Researcher: The target is phosphoribosylaminoimidazole synthetase from Bacillus, and the binder is a nanobody, numbered sequentially rather than by an antibody scheme.

Target: MKVKCITNLGDTFSEGLLKQGYNRDSIINLEIYKEYVVYGISSLDGELDYLILGESEKLPSWYPAELFEVSNPLQPLEWYFADHEQSKATTIEYIWGYKELALNDRHALGLMERVNKDIEIFLKRKAEIDEFEE

Starting nanobody: QVQLVESGGGMVQPGGSLRLSCAASGFTFNNYVMSWVRRAPGKGPEWVSYIYQGGKQKIYADSVKGRFTISRDNAKNTLYLQMNSLKPEDTALYYCARRSSGGGDDKDYWGQGTQVTVSS

Structure prediction before any mutation:
């Protein structure tokens, strides 16, 4: 799945995003009209986010889906779905993505802590997903 | 110049509550994942929680999930940690941290910390 950035300025954010804590002064580290590979999709309060490597990032972040237009809607076949509504480890309700992202709620924390195992997992899954998007 | 100033630490009995604050300046606060990190006596740093840029996606360490709540006010450039049901094991120096994004000024920044002591 690939998406194209259509805005990187908070002054274009919807009322829904503003109510979620984004603000009009936000400058998003994305390049307008550039395509990005999506490594996962999350849902919280009916709002979607995409897991994306922003400009010059080494580790991915969640970006609001409304910043993008879908350019390739085909998701990788090896993606998993997980329901995290009962989890106290995350506020994210639903995740679609590679196995460890969806099924292991400690993986995202491991990425933030730069745990070598979680970085290796992400780099492997990134390479597989990038090849799929060729 | 990036600055992170923690406050709200103190002494509390087991089962008590504290609310930590972190005032951020010198950068665009809402462009960064923010976190709380703690350093217990004689131990290395332990990441406690992360909060993504919009303030809705949050991740907790197993040791604090269900007891601690991270939040942010992007209009006030302030990060918070609500700590409930405190245990002696929560005794540590608590730091506010800005997560590296991989860009040109791309490193983790830490404040000086605020001490939390949980004892009878």
């Amino acid at each position: 799945m690939k998406v194209k950035c259509i805005t990187n300025l908070g002054d274009t954010f919807s009322e829904g995003l503003l109510k979620q804590g984004y603000n009009r002064d936000s400058i998003i580290n994305l390049e307008i009209y550039k395509e990005y590979v999506v490594y996962g999709i999350s849902s919280l309060d009916g709002e979607l986010d995409y897991l994306i490597l922003g400009e010059s990032e080494k580790l991915p972040s969640w970006y609001p889906a409304e910043l993008f237009e879908v350019s390739n809607p085909l998701q990788p076949l090896e993606w998993y779905f997980a329901d995290h509504e009962q989890s106290k480890a995350t506020t994210i309700e639903y995740i679609w993505g590679y196995k460890e992202l969806a099924l292991n709620d400690r993986h995202a924390l491991g990425l933030m802590e730069r745990v070598n195992k979680d970085i290796e997992i992400f780099l492997k899954r990134k390479a597989e997903i990038d090849e799929f998007e060729e | 110049q990036v600055q992170l100033v923690e406050s709200g630490g103190g002494m509390v009995q087991p089962g008590g509550s504290l609310r930590l604050s972190c005032a951020a300046s010198g950068f665009t606060f809402n462009n960064y994942v923010m976190s709380w990190v703690r350093r217990a006596p004689g131990k290395g740093p332990e990441w406690v929680s992360y909060i993504y840029q919009g303030g809705k996606q949050k991740i907790y360490a197993d040791s604090v999930k269900g007891r601690f709540t991270i939040s942010r006010d992007n209009a006030k450039n302030t990060l918070y940690l609500q700590m409930n049901s405190l245990k002696p094991e929560d005794t540590a120096l608590y730091y506010c941290a800005r997560r590296s994004s991989g860009g040109g000024d791309d490193k983790d920044y830490w404040g000086q910390g605020t001490q939390v002591t949980v004892s009878s």

Where does the nanobody sit?

Modeller: It covers the target's helical L109, M112 and E113, strand residues L44, D49 and W62, and neighbouring loops, with its CDR2 supplying much of the contact. All structures and binding outcomes here are computed, and none has been measured.

Researcher: Is the G103N variant worse at binding than the start?

Modeller: No, they are predicted to be comparable. In CDR3, glycine grazes target S56, while asparagine rests against target K58. Binder N74 also loses its hydrogen bond to the backbone of target G21. The start remains the working design, which changes only when a variant improves on it.

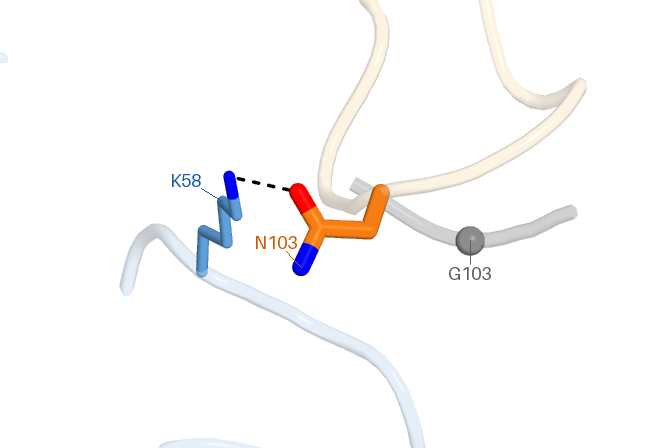
G103N near target K58, with the old binder overlaid on the new pose, the old residue gray, the new orange and the target blue. Only one of the repeated predictions is pictured each time, with dashes for its possible hydrogen bonds; the text goes by what most predictions agree on, which may be fewer bonds.

Researcher: Does Q57G leave affinity intact?

Modeller: No, predicted affinity drops. This CDR2 glutamine hydrogen-bonds to target D49 and lies against target W62 and I92. Glycine has no side chain for either job, though the variant's pose is too uncertain to interpret.

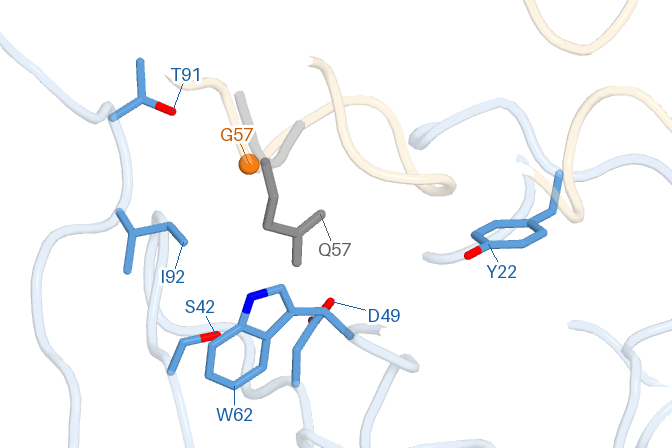
Q57G with target D49, W62 and I92.

Researcher: Does Q57F reduce binding?

Modeller: Yes, in the model it does, again without a reliable pose. Phenylalanine offers bulk but cannot hydrogen-bond to target D49, which suggests that filling the space is not enough.

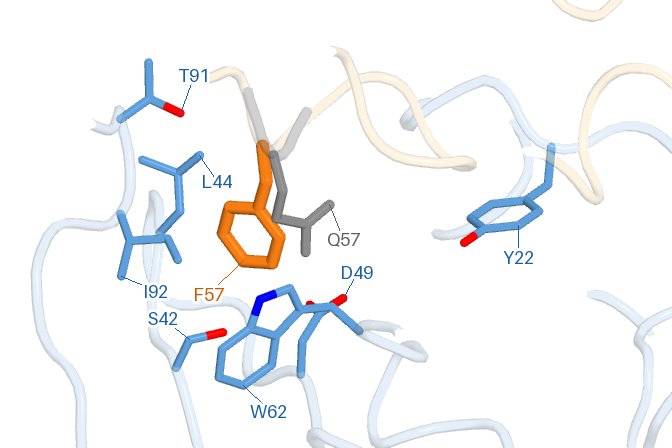
Q57F with target L44, D49, W62 and I92.

Researcher: Does G102S help, hurt or make no difference?

Modeller: It is predicted to be neutral. The CDR3 glycine skims target S56, E57 and K58. Serine hydrogen-bonds to the backbone of target S56, and binder N74's backbone gains a bond to target N23. Such bonds may merely replace those made with water.

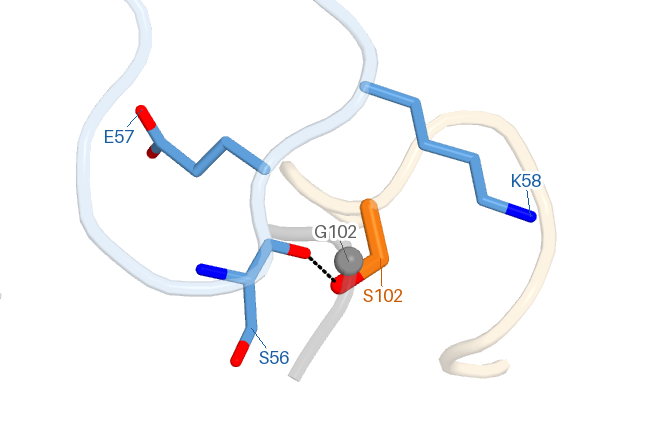
G102S beside target S56, E57 and K58.

Researcher: Does N30S make the binder stickier?

Modeller: No, it should be about equally sticky by prediction. The CDR1 asparagine hydrogen-bonds to target N23 and S26, and serine keeps only the latter bond. Binder N74's backbone picks up target N23, perhaps compensating.

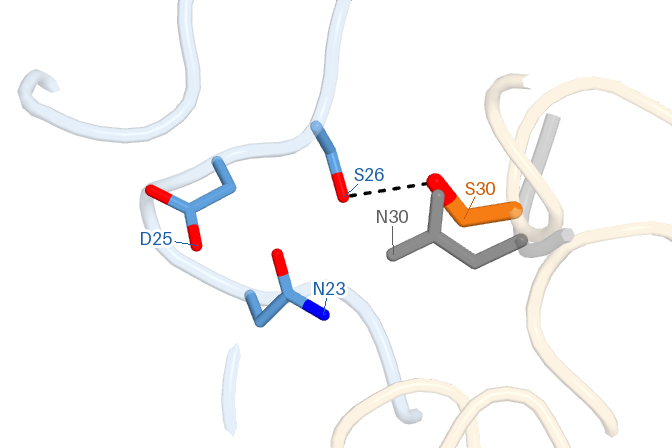
N30S with target N23, D25 and S26.

Researcher: Is Q57K worse at binding than the working design?

Modeller: No, the predictions are comparable. Lysine replaces the hydrogen bond to target D49 with a salt bridge and still touches target I92. Binder K56 gains a salt bridge to target D45, while binder N30 loses its bond to target S26. Position 57 seems to need a polar partner for that D49 carboxylate.

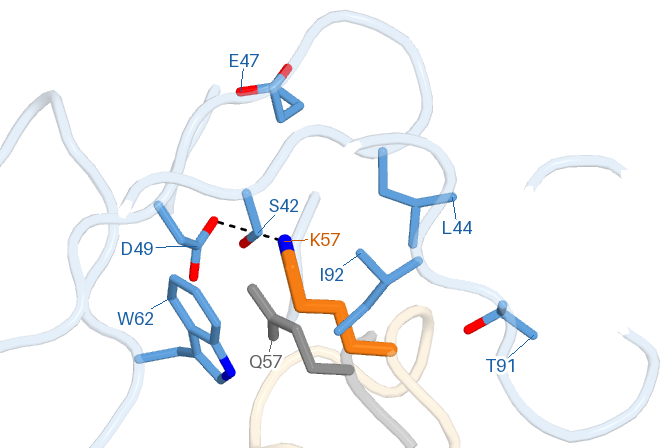
Q57K with target D49, W62 and I92.

Researcher: Does K56A leave affinity intact?

Modeller: Predicted affinity actually increases, so this becomes the working design. The CDR2 lysine forms a salt bridge with target D49 and a hydrogen bond with target Q20. Alanine gives those up but keeps the packing against target Q20 and L44 and the backbone bond to target T91. New backbone-to-backbone bonds join binder A56 to target Q20 and binder G54 to target G21, so a small side chain may let the loop settle closer.

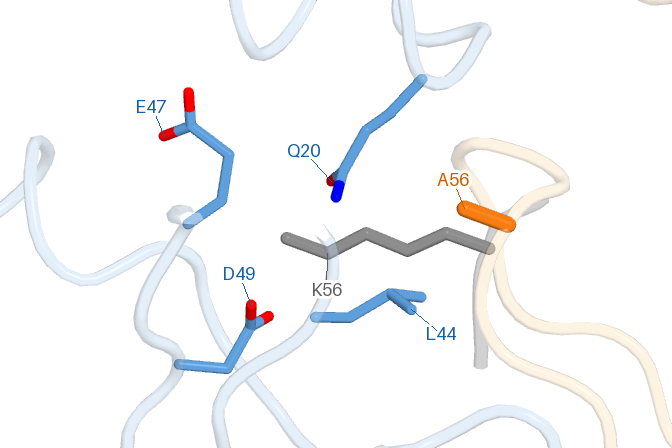
K56A with target Q20, L44 and D49.

Researcher: Does V33D reduce binding?

Modeller: No, modelled binding holds. The CDR1 valine touches target M112, whereas aspartate finds no lasting partner. Binder W47, Y52 and Q53 gain contacts with target V115, W62 and Y22 respectively, while binder G54 and S100 lose backbone bonds. Binder R99 also no longer sits close to the like-charged target R114. These changes may cancel out.

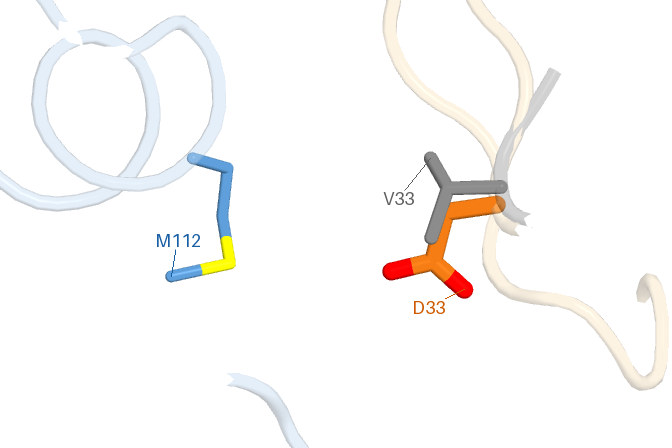
V33D beside target M112.

Researcher: How does Y52F rate: helpful, harmful or neutral?

Modeller: Harmful, by prediction. Both rings lie against target W62 from CDR2, so the contacts do not explain why losing the hydroxyl matters.

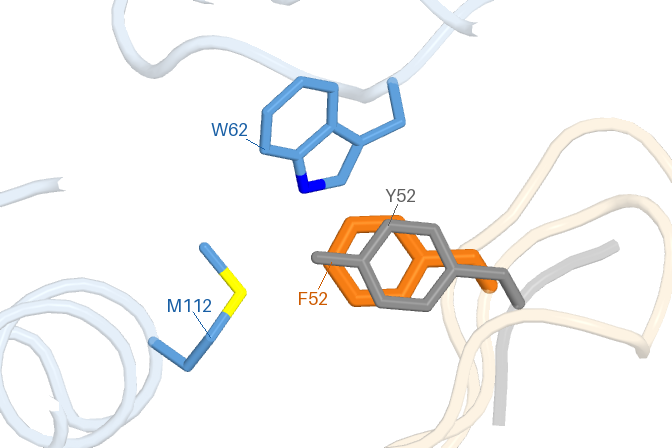
Y52F with target W62 and M112.

Researcher: Does Q57T make the binder stickier?

Modeller: No, it is predicted to be far less sticky, and no dependable pose emerges. Threonine is polar, but probably too short to reach target D49 and I92 as glutamine and lysine do.

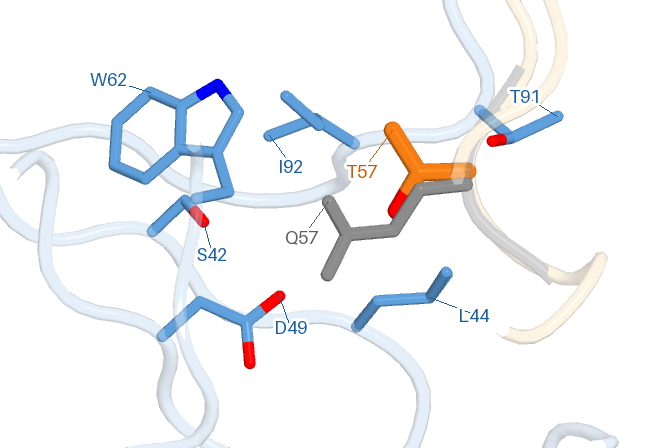
Q57T with target D49, W62 and I92.

Researcher: Is V33A worse at binding than the working design?

Modeller: Yes, computed binding is worse. Alanine loses valine's contact with target M112, although binder R99 gains a salt bridge to target E113. Aspartate loses the same contact without penalty, so that loss alone cannot explain the result.

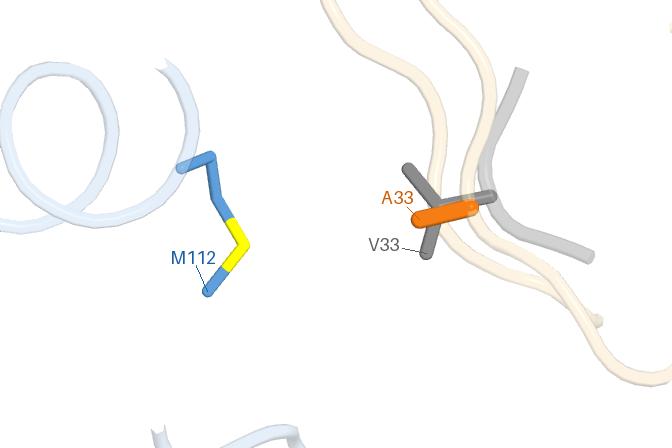
V33A beside target M112.

Researcher: Does S101G preserve affinity?

Modeller: Yes, predicted affinity is intact. The CDR3 serine leans on target E57, which glycine only brushes. Binder S100 loses its backbone bond to target R114, perhaps offset by a bond from binder G102 to target E57 and a salt bridge from binder R99 to target E113.

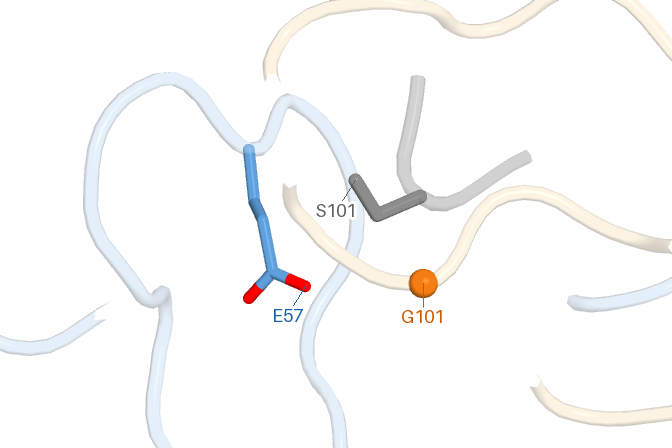
S101G beside target E57.

Researcher: Does S101L reduce binding?

Modeller: No, it increases predicted binding and joins K56A in the working design. Leucine keeps the contact with target E57 and reaches the hydrophobic target L59 and M112, while its backbone pairs with that of target K58 and L59. This plausibly outweighs losing binder V33's contact with target M112 and binder G54's bond to target G21.

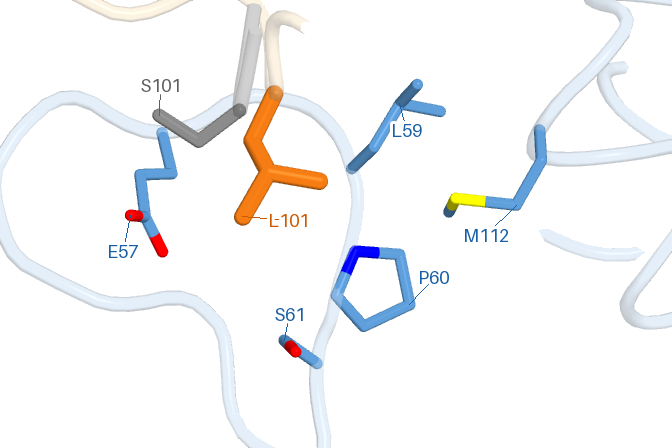
S101L with target E57, L59 and M112.

Researcher: Does L101V help, hurt or change nothing?

Modeller: It hurts in the model. Valine keeps the backbone bonds and the contact with target E57, but misses target L59 and M112, suggesting that leucine's reach matters. Binder Q53 and N74 also lose their respective bonds to target S61 and N23.

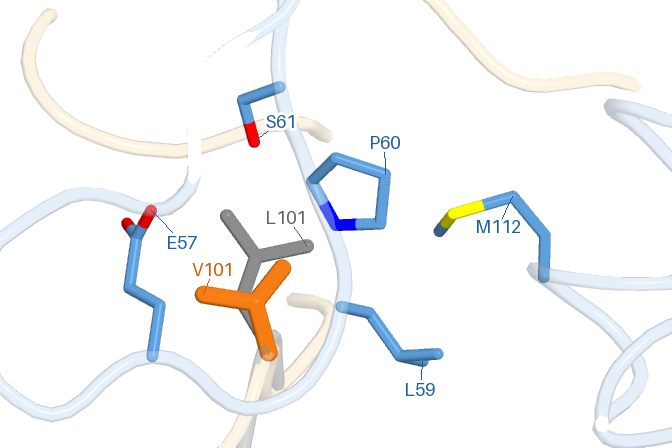
L101V with target E57, L59 and M112.

Researcher: Does R99I make the binder stickier?

Modeller: Yes, it is predicted to be stickier, and the substitution is carried forward. The CDR3 arginine touches target M112 and hydrogen-bonds to its backbone, but puts a positive charge near target R114. Isoleucine only grazes both residues, so relief of repulsion is the likelier benefit.

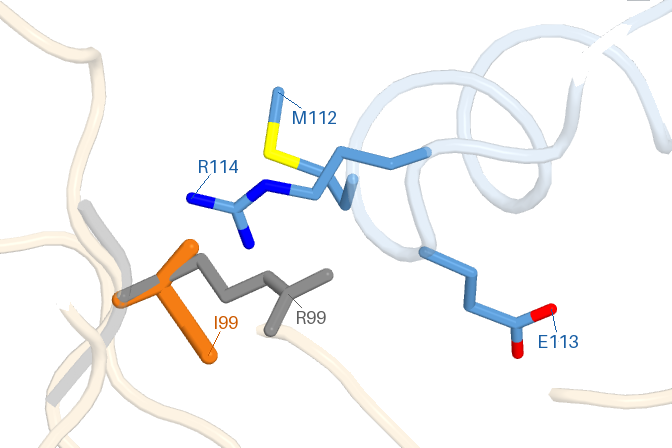
R99I with target M112, E113 and R114.

Researcher: Is Y52V worse at binding than the working design?

Modeller: Yes, far worse by prediction. Valine still meets target W62, and binder Q57 even gains contacts with target S42 and W62. The contacts leave the drop unexplained, though a small branched side chain may be a poor replacement for a broad ring against tryptophan.

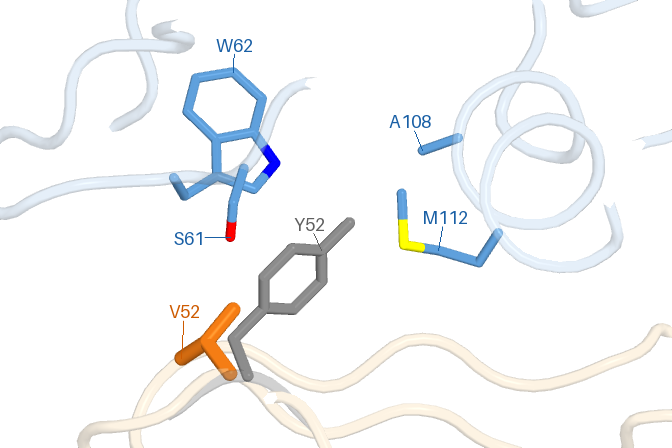
Y52V with target S61, W62 and M112.

Researcher: Does Y50M leave affinity intact?

Modeller: Computed affinity actually rises, and the working design takes on Y50M. The CDR2 tyrosine contacts target L109, M112 and E113, while methionine keeps just the hydrophobic pair, which its flexible chain may fit better. Binder W47 replaces binder I59 against target L109, and binder I99 settles onto target M112. The gain comes despite binder D62 nearing the like-charged target D105.

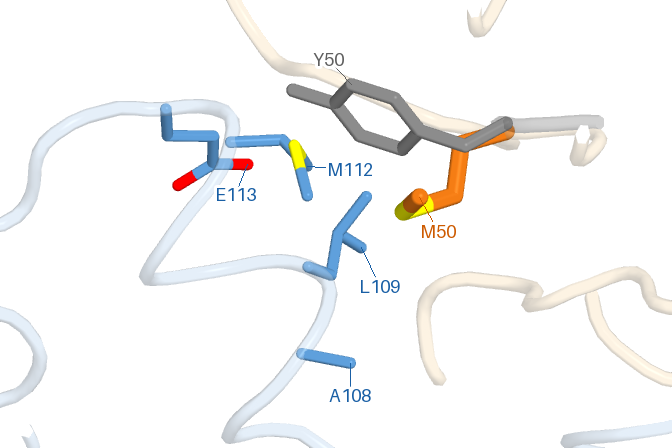
Y50M with target L109, M112 and E113.

Researcher: Does G54D reduce binding?

Modeller: Yes, predicted binding falls sharply, and the variant cannot be placed with confidence. The CDR2 glycine lightly touches target Q20, G21 and Y22. Aspartate may crowd that stretch or strain a turn that needs glycine.

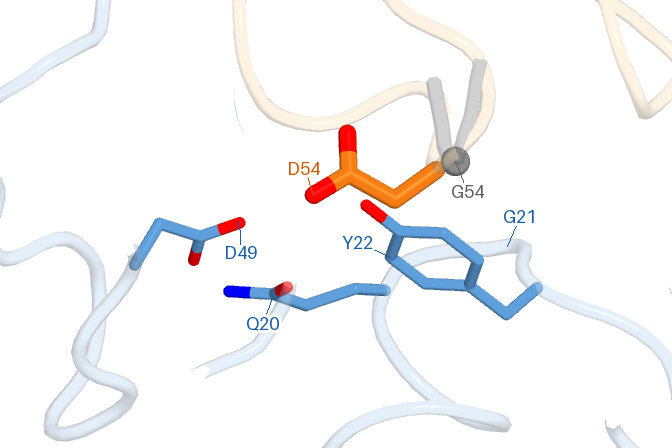
G54D overlaid on the earlier design's pose, with target Q20, G21, Y22 and D49.

Researcher: Which design is best overall?

Modeller: The Y50M/K56A/R99I/S101L variant, which has a confidently modelled interface and is predicted to bind far better than the start.

Its sequence: QVQLVESGGGMVQPGGSLRLSCAASGFTFNNYVMSWVRRAPGKGPEWVSMIYQGGAQKIYADSVKGRFTISRDNAKNTLYLQMNSLKPEDTALYYCARISLGGGDDKDYWGQGTQVTVSS

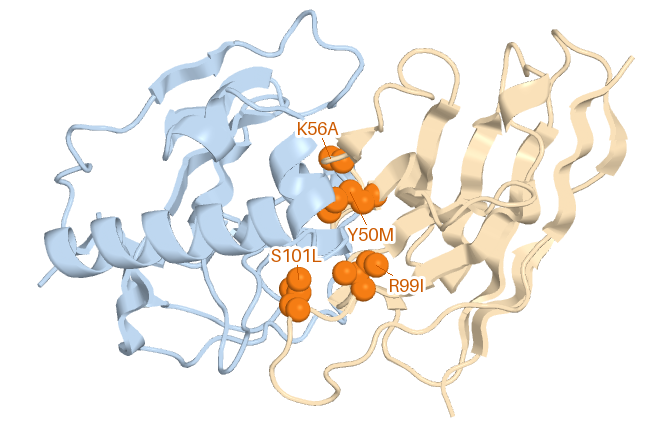
The final complex, with the target pale blue, the binder pale orange and side chains differing from the start as orange spheres.

Researcher: What does this target want from a binder?

Modeller: The predictions favor hydrophobic side chains around target L59, L109 and M112: methionine at binder position 50, leucine at 101, and an uncharged isoleucine at 99, near target R114. In CDR2 they favor tyrosine at 52 against target W62, glycine at 54, a small alanine at 56, and a long hydrogen-bond donor at 57, glutamine or lysine, facing target D49.

Backbone bonds from binder K58 and Y60 to the target's A89 to T91 loop also support the modelled interface, as do salt bridges from binder D106 and D108 to target K58 and R114, though no variant tests them.

On the binder, the predictions argue against glycine, threonine or phenylalanine at 57, phenylalanine or valine at 52, aspartate at 54, alanine at 33, and shortening leucine 101 to valine. The polar substitutions at 30, 102 and 103 make little predicted difference, even where they add a contact.